# Reading side-chain swaps in a minibinder for a DUF3304 protein

The starting design was a 91-residue minibinder that laid several β-strands against the loops of its target, a DUF3304 domain-containing protein from the Telluria group.

Target sequence: MIDRELTNCRRRLLLMVSMLPILSSCEGAAMTVTLDVVFFNYLDRFIYDAYIDGKAGAVSAPYRKTGGASFSGVRLKLGPKTVTWRLDGPEGMPRNGEKVVAKNWLALADLAPDAEFLGVHIYPDETVELIPSRHYPVETEKGKAMAAGSLLGQLPTDLPG

Starting binder: MDLDRVIRDDERVIHLHPDGDGDDPDYPAFTAVVRPADADPDEGARRVPSVAFRRGDRVLLWAARPGRTKEAVFPADDEDAFAAAVAEVTR

Every structure here was computed, and each verdict on binding is a prediction from a modelled interface, not a measurement.

On the binder's fourth and fifth strands, Val51, Phe53, Trp62 and Ala64 covered a nonpolar patch formed by the target's Phe46, Pro62, Pro90 and Leu155. On the sixth, Arg68 and Thr69 met the target loop running from Asp88 to Glu91. The binder's Tyr27, on the third strand, lay against target Arg64.

## 1. H17Y and R55L

The first mutant combined H17Y with R55L and came out ahead of the starting design in the prediction. On the fourth strand, binder Arg55 had rested against target Leu155 and hydrogen-bonded to its backbone. Leucine gave up the bond but kept the contact, a natural pairing of two nonpolar side chains. Position 17, on the second strand, had no lasting contact with the target before or after.

Elsewhere, binder Phe53 picked up target Tyr63, while the binder's Pro66–Gly67 loop lost its hold on target Tyr48 and Asp88. Neither swap could be credited alone, and both were carried forward.

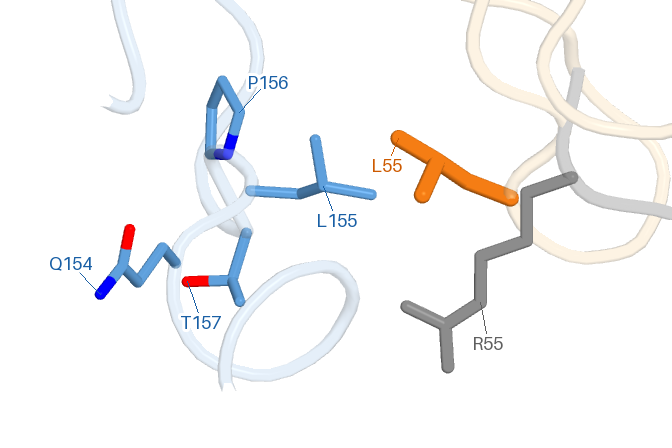
R55L is shown near target Leu155 and Pro156, with the old side chain gray, the new one orange and the target's residues blue. In every panel, a dashed line is a polar contact in that particular model; the text goes by what most predictions agree on, which may be fewer bonds.

## 2. R68A

R68A was predicted to be damaging relative to the best design so far. On the sixth strand, binder Arg68 had made a backbone hydrogen bond to target Asp88 and a salt bridge with target Glu91. Alanine kept the backbone bond but had no charge to offer, which probably explained the decline. The binder also lost contacts with target Leu151 and Tyr63, though it regained one with Tyr48. Arginine stayed.

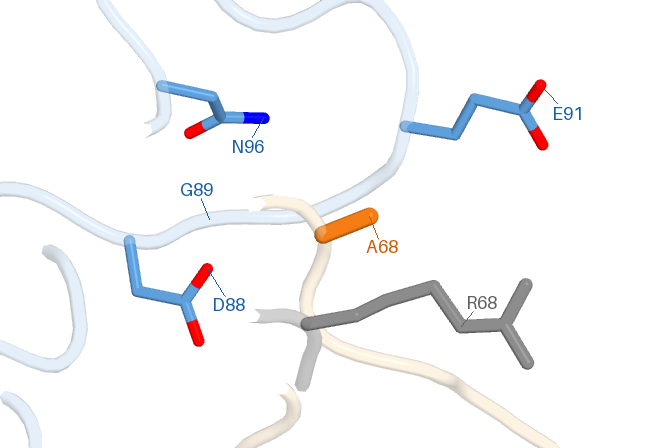
R68A is shown beside target Asp88, Gly89, Glu91 and Asn96.

## 3. E71L

By the model, the E71L mutant was far less likely to bind than the best design so far. Binder Glu71, on the sixth strand, had leaned on target Pro90. Leucine might seem a good partner for a proline ring, yet the binder could no longer be placed reliably. That contact alone did not explain so large an effect, and the swap was dropped.

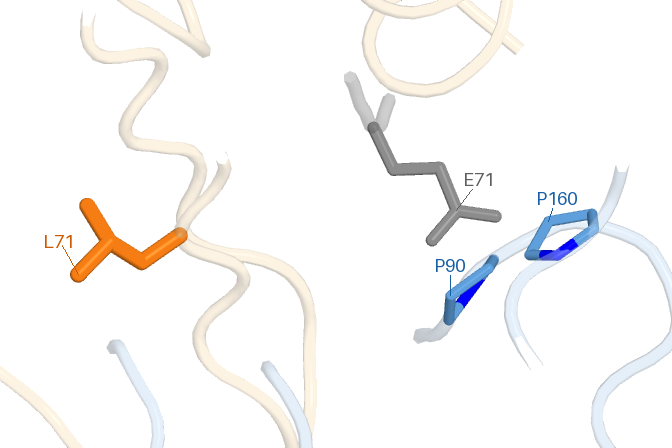
E71L is laid onto the earlier design's pose, near target Pro90 and Pro160.

## 4. F53S

F53S fell far behind the best design so far in the prediction. From the fourth strand, the ring of binder Phe53 had touched target Tyr63, Leu151 and Leu155. Serine is too small and polar to fill such a hydrophobic space, which was probably why no convincing complex emerged. Phenylalanine was retained.

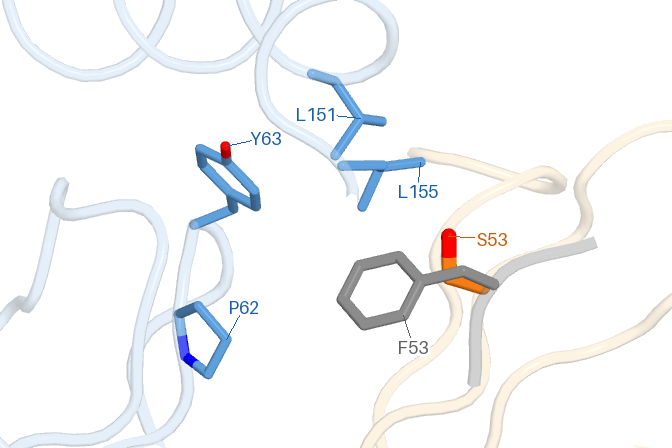
F53S is overlaid on the earlier pose among target Pro62, Tyr63, Leu151 and Leu155.

## 5. G67I and E71V

The mutant carrying G67I and E71V was expected to be a much weaker binder than the best design so far. Binder Gly67 had only grazed target Tyr48 and Asp88 from its loop, while Glu71 had lain against target Pro90. With both replaced, the binder's position became uncertain.

Glycine allows backbone turns that isoleucine resists, so the loop may have been strained. However, replacing Glu71 with a nonpolar residue had already been enough for a similar result. Neither swap was kept.

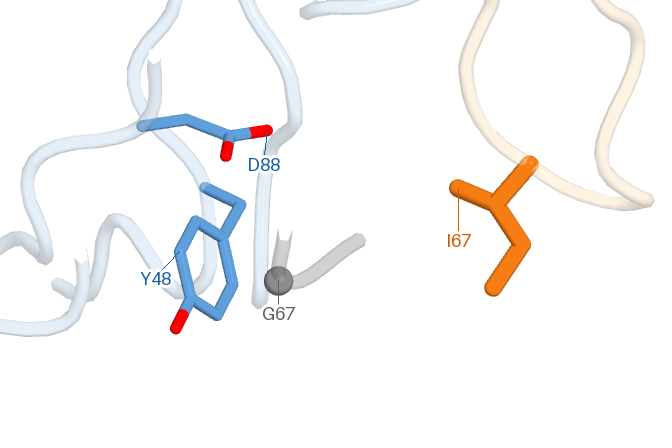
G67I is placed on the earlier pose beside target Tyr48 and Asp88.

## 6. A64L and E71Y

Together, A64L and E71Y scored far below the best design so far. Binder Ala64, on the fifth strand, had sat against target Phe46, and Glu71 against target Pro90. The mutant had no dependable docking arrangement and was discarded. Leucine may have crowded Phe46, but the loss of Glu71 again made the partner swap impossible to judge separately.

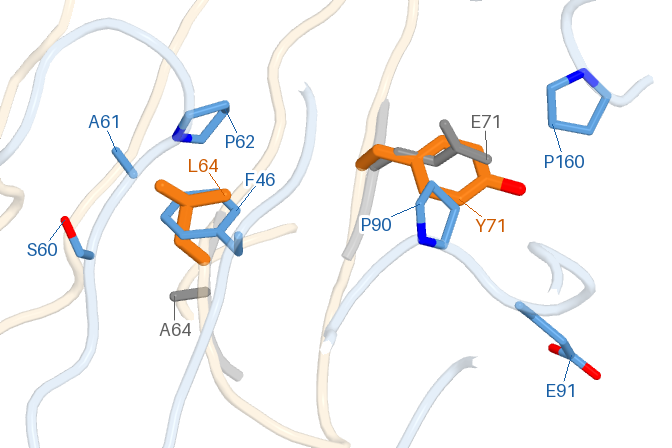
A64L and E71Y are laid onto the earlier pose, with target residues including Phe46, Pro62 and Pro90.

## 7. D24I and G67I

Pairing D24I with G67I was predicted to be severely damaging to the best design so far. Binder Asp24, in a loop, had formed a salt bridge with target Arg64, which isoleucine cannot do. The other isoleucine added bulk where Gly67 had brushed target Tyr48 and Asp88. Lost charge pairing, loop strain or both could explain why the model found no trustworthy placement. The pair was left behind.

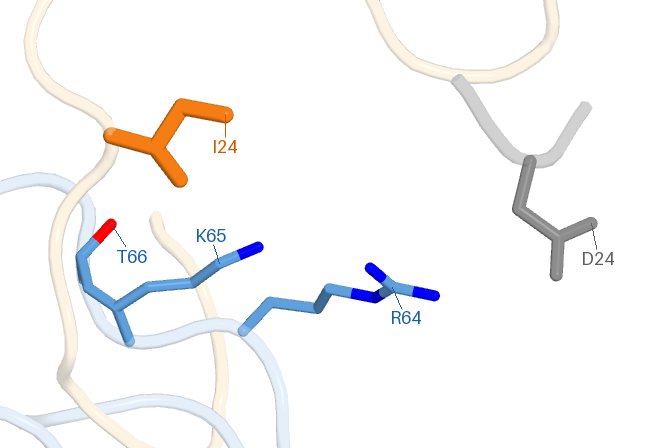
D24I is overlaid on the earlier pose near target Arg64, Lys65 and Thr66.

## 8. P28T

P28T scored above the best design so far and was carried forward. Neither proline nor threonine at this third-strand position made a steady contact with the target. Its binder neighbour Tyr27, however, left target Leu151, settled against target Tyr63 and hydrogen-bonded to the backbone of target Pro62.

Proline lacks a backbone NH and often distorts strands, whereas threonine suits them. The swap may therefore have acted indirectly, letting the strand present Tyr27 better.

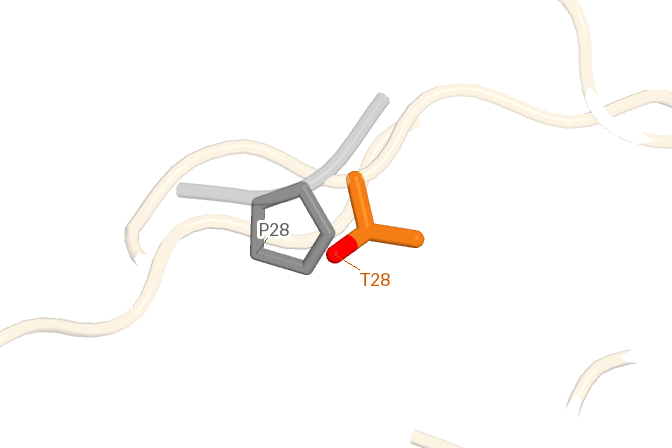
P28T is shown with no target residue close enough to be drawn.

## 9. T28I

At the same position, T28I came out behind the best design so far in the prediction. Isoleucine did not engage the target either, but binder Trp62 lost its contact with target Phe46. Since both residues favour strands, strand preference could not be the whole story. Threonine's smaller size or its hydroxyl may have mattered, and it remained in place.

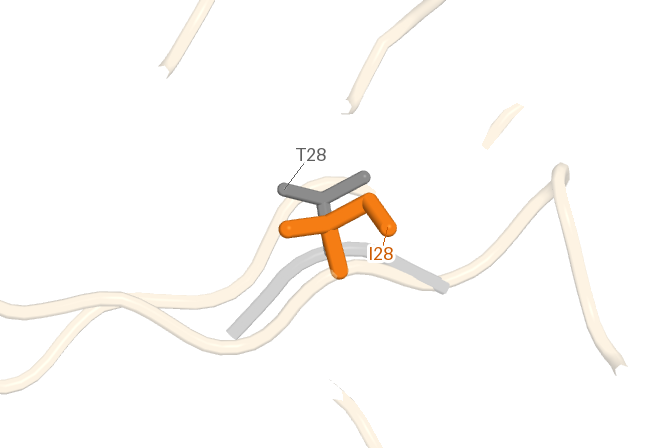
T28I is shown without target residues, none being near enough to draw.

## 10. L55I

L55I was predicted to be tolerated, scoring about level with the best design so far. On the binder's fourth strand, leucine and isoleucine both touched target Leu155 and Leu159. This suggested that the nonpolar contact was insensitive to where the side chain branched. With nothing gained, leucine stayed.

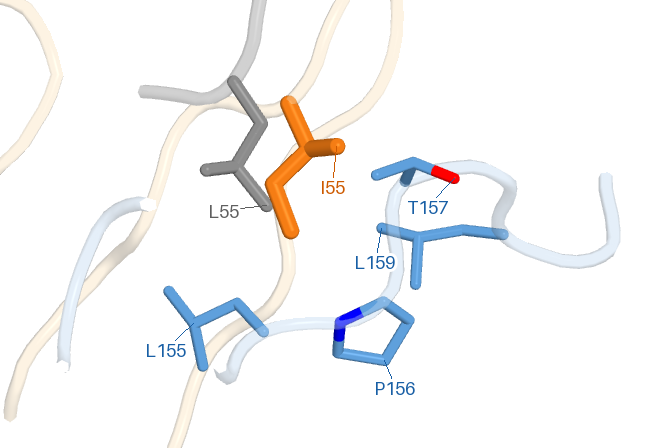
L55I is shown beside target Leu155, Pro156, Thr157 and Leu159.

## 11. W62M

With W62M, the model judged binding much less likely than for the best design so far. From the fifth strand, binder Trp62 had spanned the target's Phe46, Pro62 and Pro90. Broad aromatic faces pack well against proline and phenylalanine rings. Methionine is also hydrophobic, but it is narrow and flexible and probably could not bridge the same patch. No well-defined complex resulted, and tryptophan was kept.

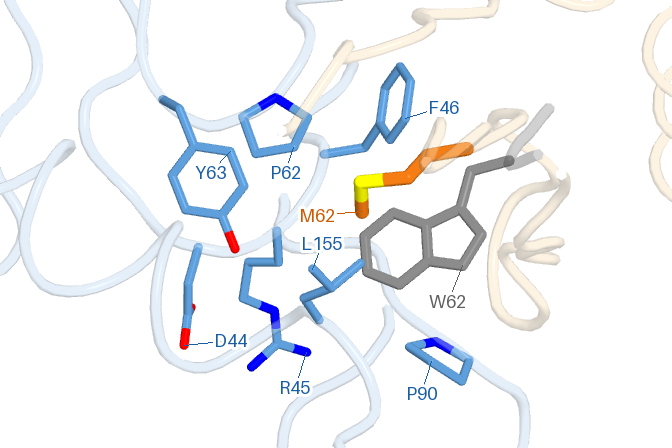
W62M is shown among target residues including Phe46, Pro62, Tyr63 and Pro90.

## 12. Y27F and R68E

The combination of Y27F and R68E landed far behind the best design so far in the prediction. Binder Tyr27 had touched target Tyr63 and hydrogen-bonded to the backbone of target Pro62. Phenylalanine preserved the ring but removed the hydroxyl. Meanwhile, R68E put a negative charge where the binder had formed its salt bridge with target Glu91.

Repulsion was a plausible reason the binder no longer docked convincingly, and would fit the milder cost of R68A, but the missing hydroxyl may have contributed. Both swaps were dropped.

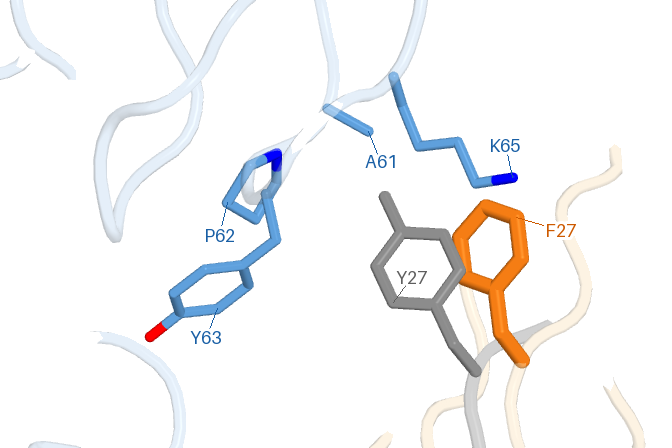
Y27F is laid onto the earlier pose near target Ala61, Pro62, Tyr63 and Lys65.

## 13. T69H

T69H was expected to give a far weaker binder than the best design so far. On the sixth strand, binder Thr69 had hydrogen-bonded to target Asp88 and Gly89, including a backbone-to-backbone bond with the latter. Histidine still touched target Gly89 and Pro90 and also reached Phe46, but made none of those bonds.

Binder Gly67 also lost its bond to target Asp88, and Glu71 its contact with target Pro90. The larger ring apparently disturbed a close polar fit that packing could not replace, so threonine stayed.

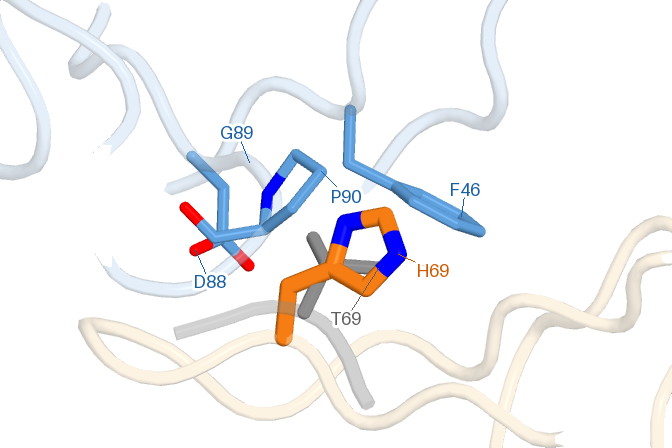
T69H is shown with target Phe46, Asp88, Gly89 and Pro90.

## 14. R65H

R65H was predicted to be advantageous over the best design so far and was adopted. At the end of the binder's fifth strand, arginine and histidine alike only skimmed target Asp88. Nearby, binder Gly67 regained a backbone hydrogen bond to target Tyr48. Histidine may have helped position that loop, since its own contacts offered no explanation.

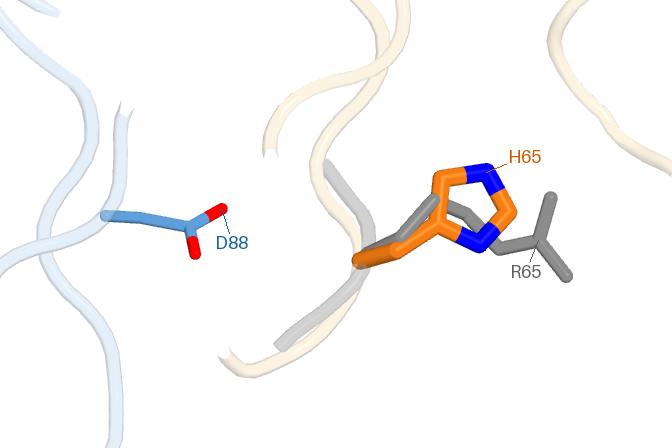
R65H is shown near target Asp88.

## 15. G20H and T69Q

A mutant with G20H and T69Q scored far below the best design so far. Binder Gly20, in a loop, had scarcely reached target Thr66, whereas Thr69 had been hydrogen-bonded to target Asp88 and Gly89. The mutant could not be positioned with confidence and was set aside. Given T69H, glutamine's extra length was the likelier cause, although an effect of G20H could not be excluded.

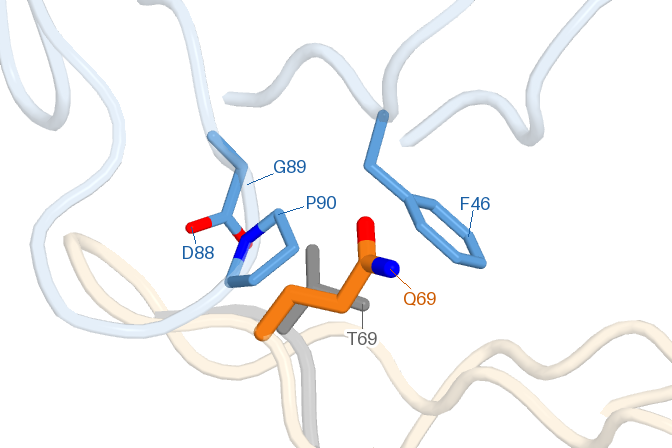
T69Q is shown beside target Phe46, Asp88, Gly89 and Pro90.

## 16. P66R

By the model, P66R was less likely to bind than the best design so far. Binder Pro66 had rested on target Tyr48, while arginine found no lasting partner. Its neighbours gained contacts with target Tyr48 and Arg86, but farther away binder Pro49, Val51 and Arg58 let go of target Val59, Phe46 and Gly161, respectively. Removing the rigid proline may have shifted how the whole binder sat. The swap was not kept.

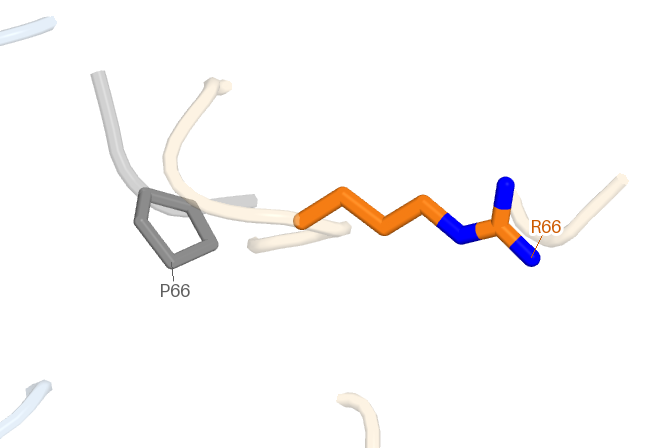
P66R is shown with the old binder laid onto the new pose and no target residue close enough to draw.

## What this target wants from a binder

The best design overall was mutant 14, which carried H17Y, P28T, R55L and R65H. It came out far ahead of the starting design in the prediction, with a confidently modelled interface.

Final binder: MDLDRVIRDDERVIHLYPDGDGDDPDYTAFTAVVRPADADPDEGARRVPSVAFRLGDRVLLWAAHPGRTKEAVFPADDEDAFAAAVAEVTR

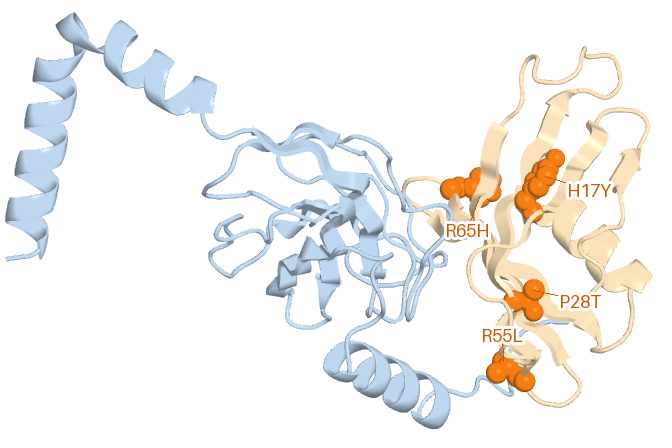
The final complex is shown with the target pale blue, the binder pale orange and the side chains changed by H17Y, P28T, R55L and R65H as orange spheres.

The predictions favoured large aromatic side chains on the target's nonpolar surface: binder Trp62 across target Phe46, Pro62 and Pro90, and binder Phe53 against target Tyr63 and Leu151. Along the target's Asp88–Glu91 loop, they favoured a binder with a compact hydrogen-bonding threonine at 69, a positive arginine at 68 and, for less obvious reasons, glutamate at 71.

Around that core, the model preferred threonine at binder position 28, histidine at 65 and proline at 66, and accepted either leucine or isoleucine at 55. The gains at 28 and 65 appeared to work through neighbouring residues.

The predictions argued against shrinking the binder's Phe53 or Trp62, enlarging Thr69, removing the charge of Arg68 or making position 71 hydrophobic. Binder Gly20, Asp24, Tyr27, Ala64 and Gly67 were changed only in double mutants, so keeping them is a reasonable precaution, although their individual importance remained untested.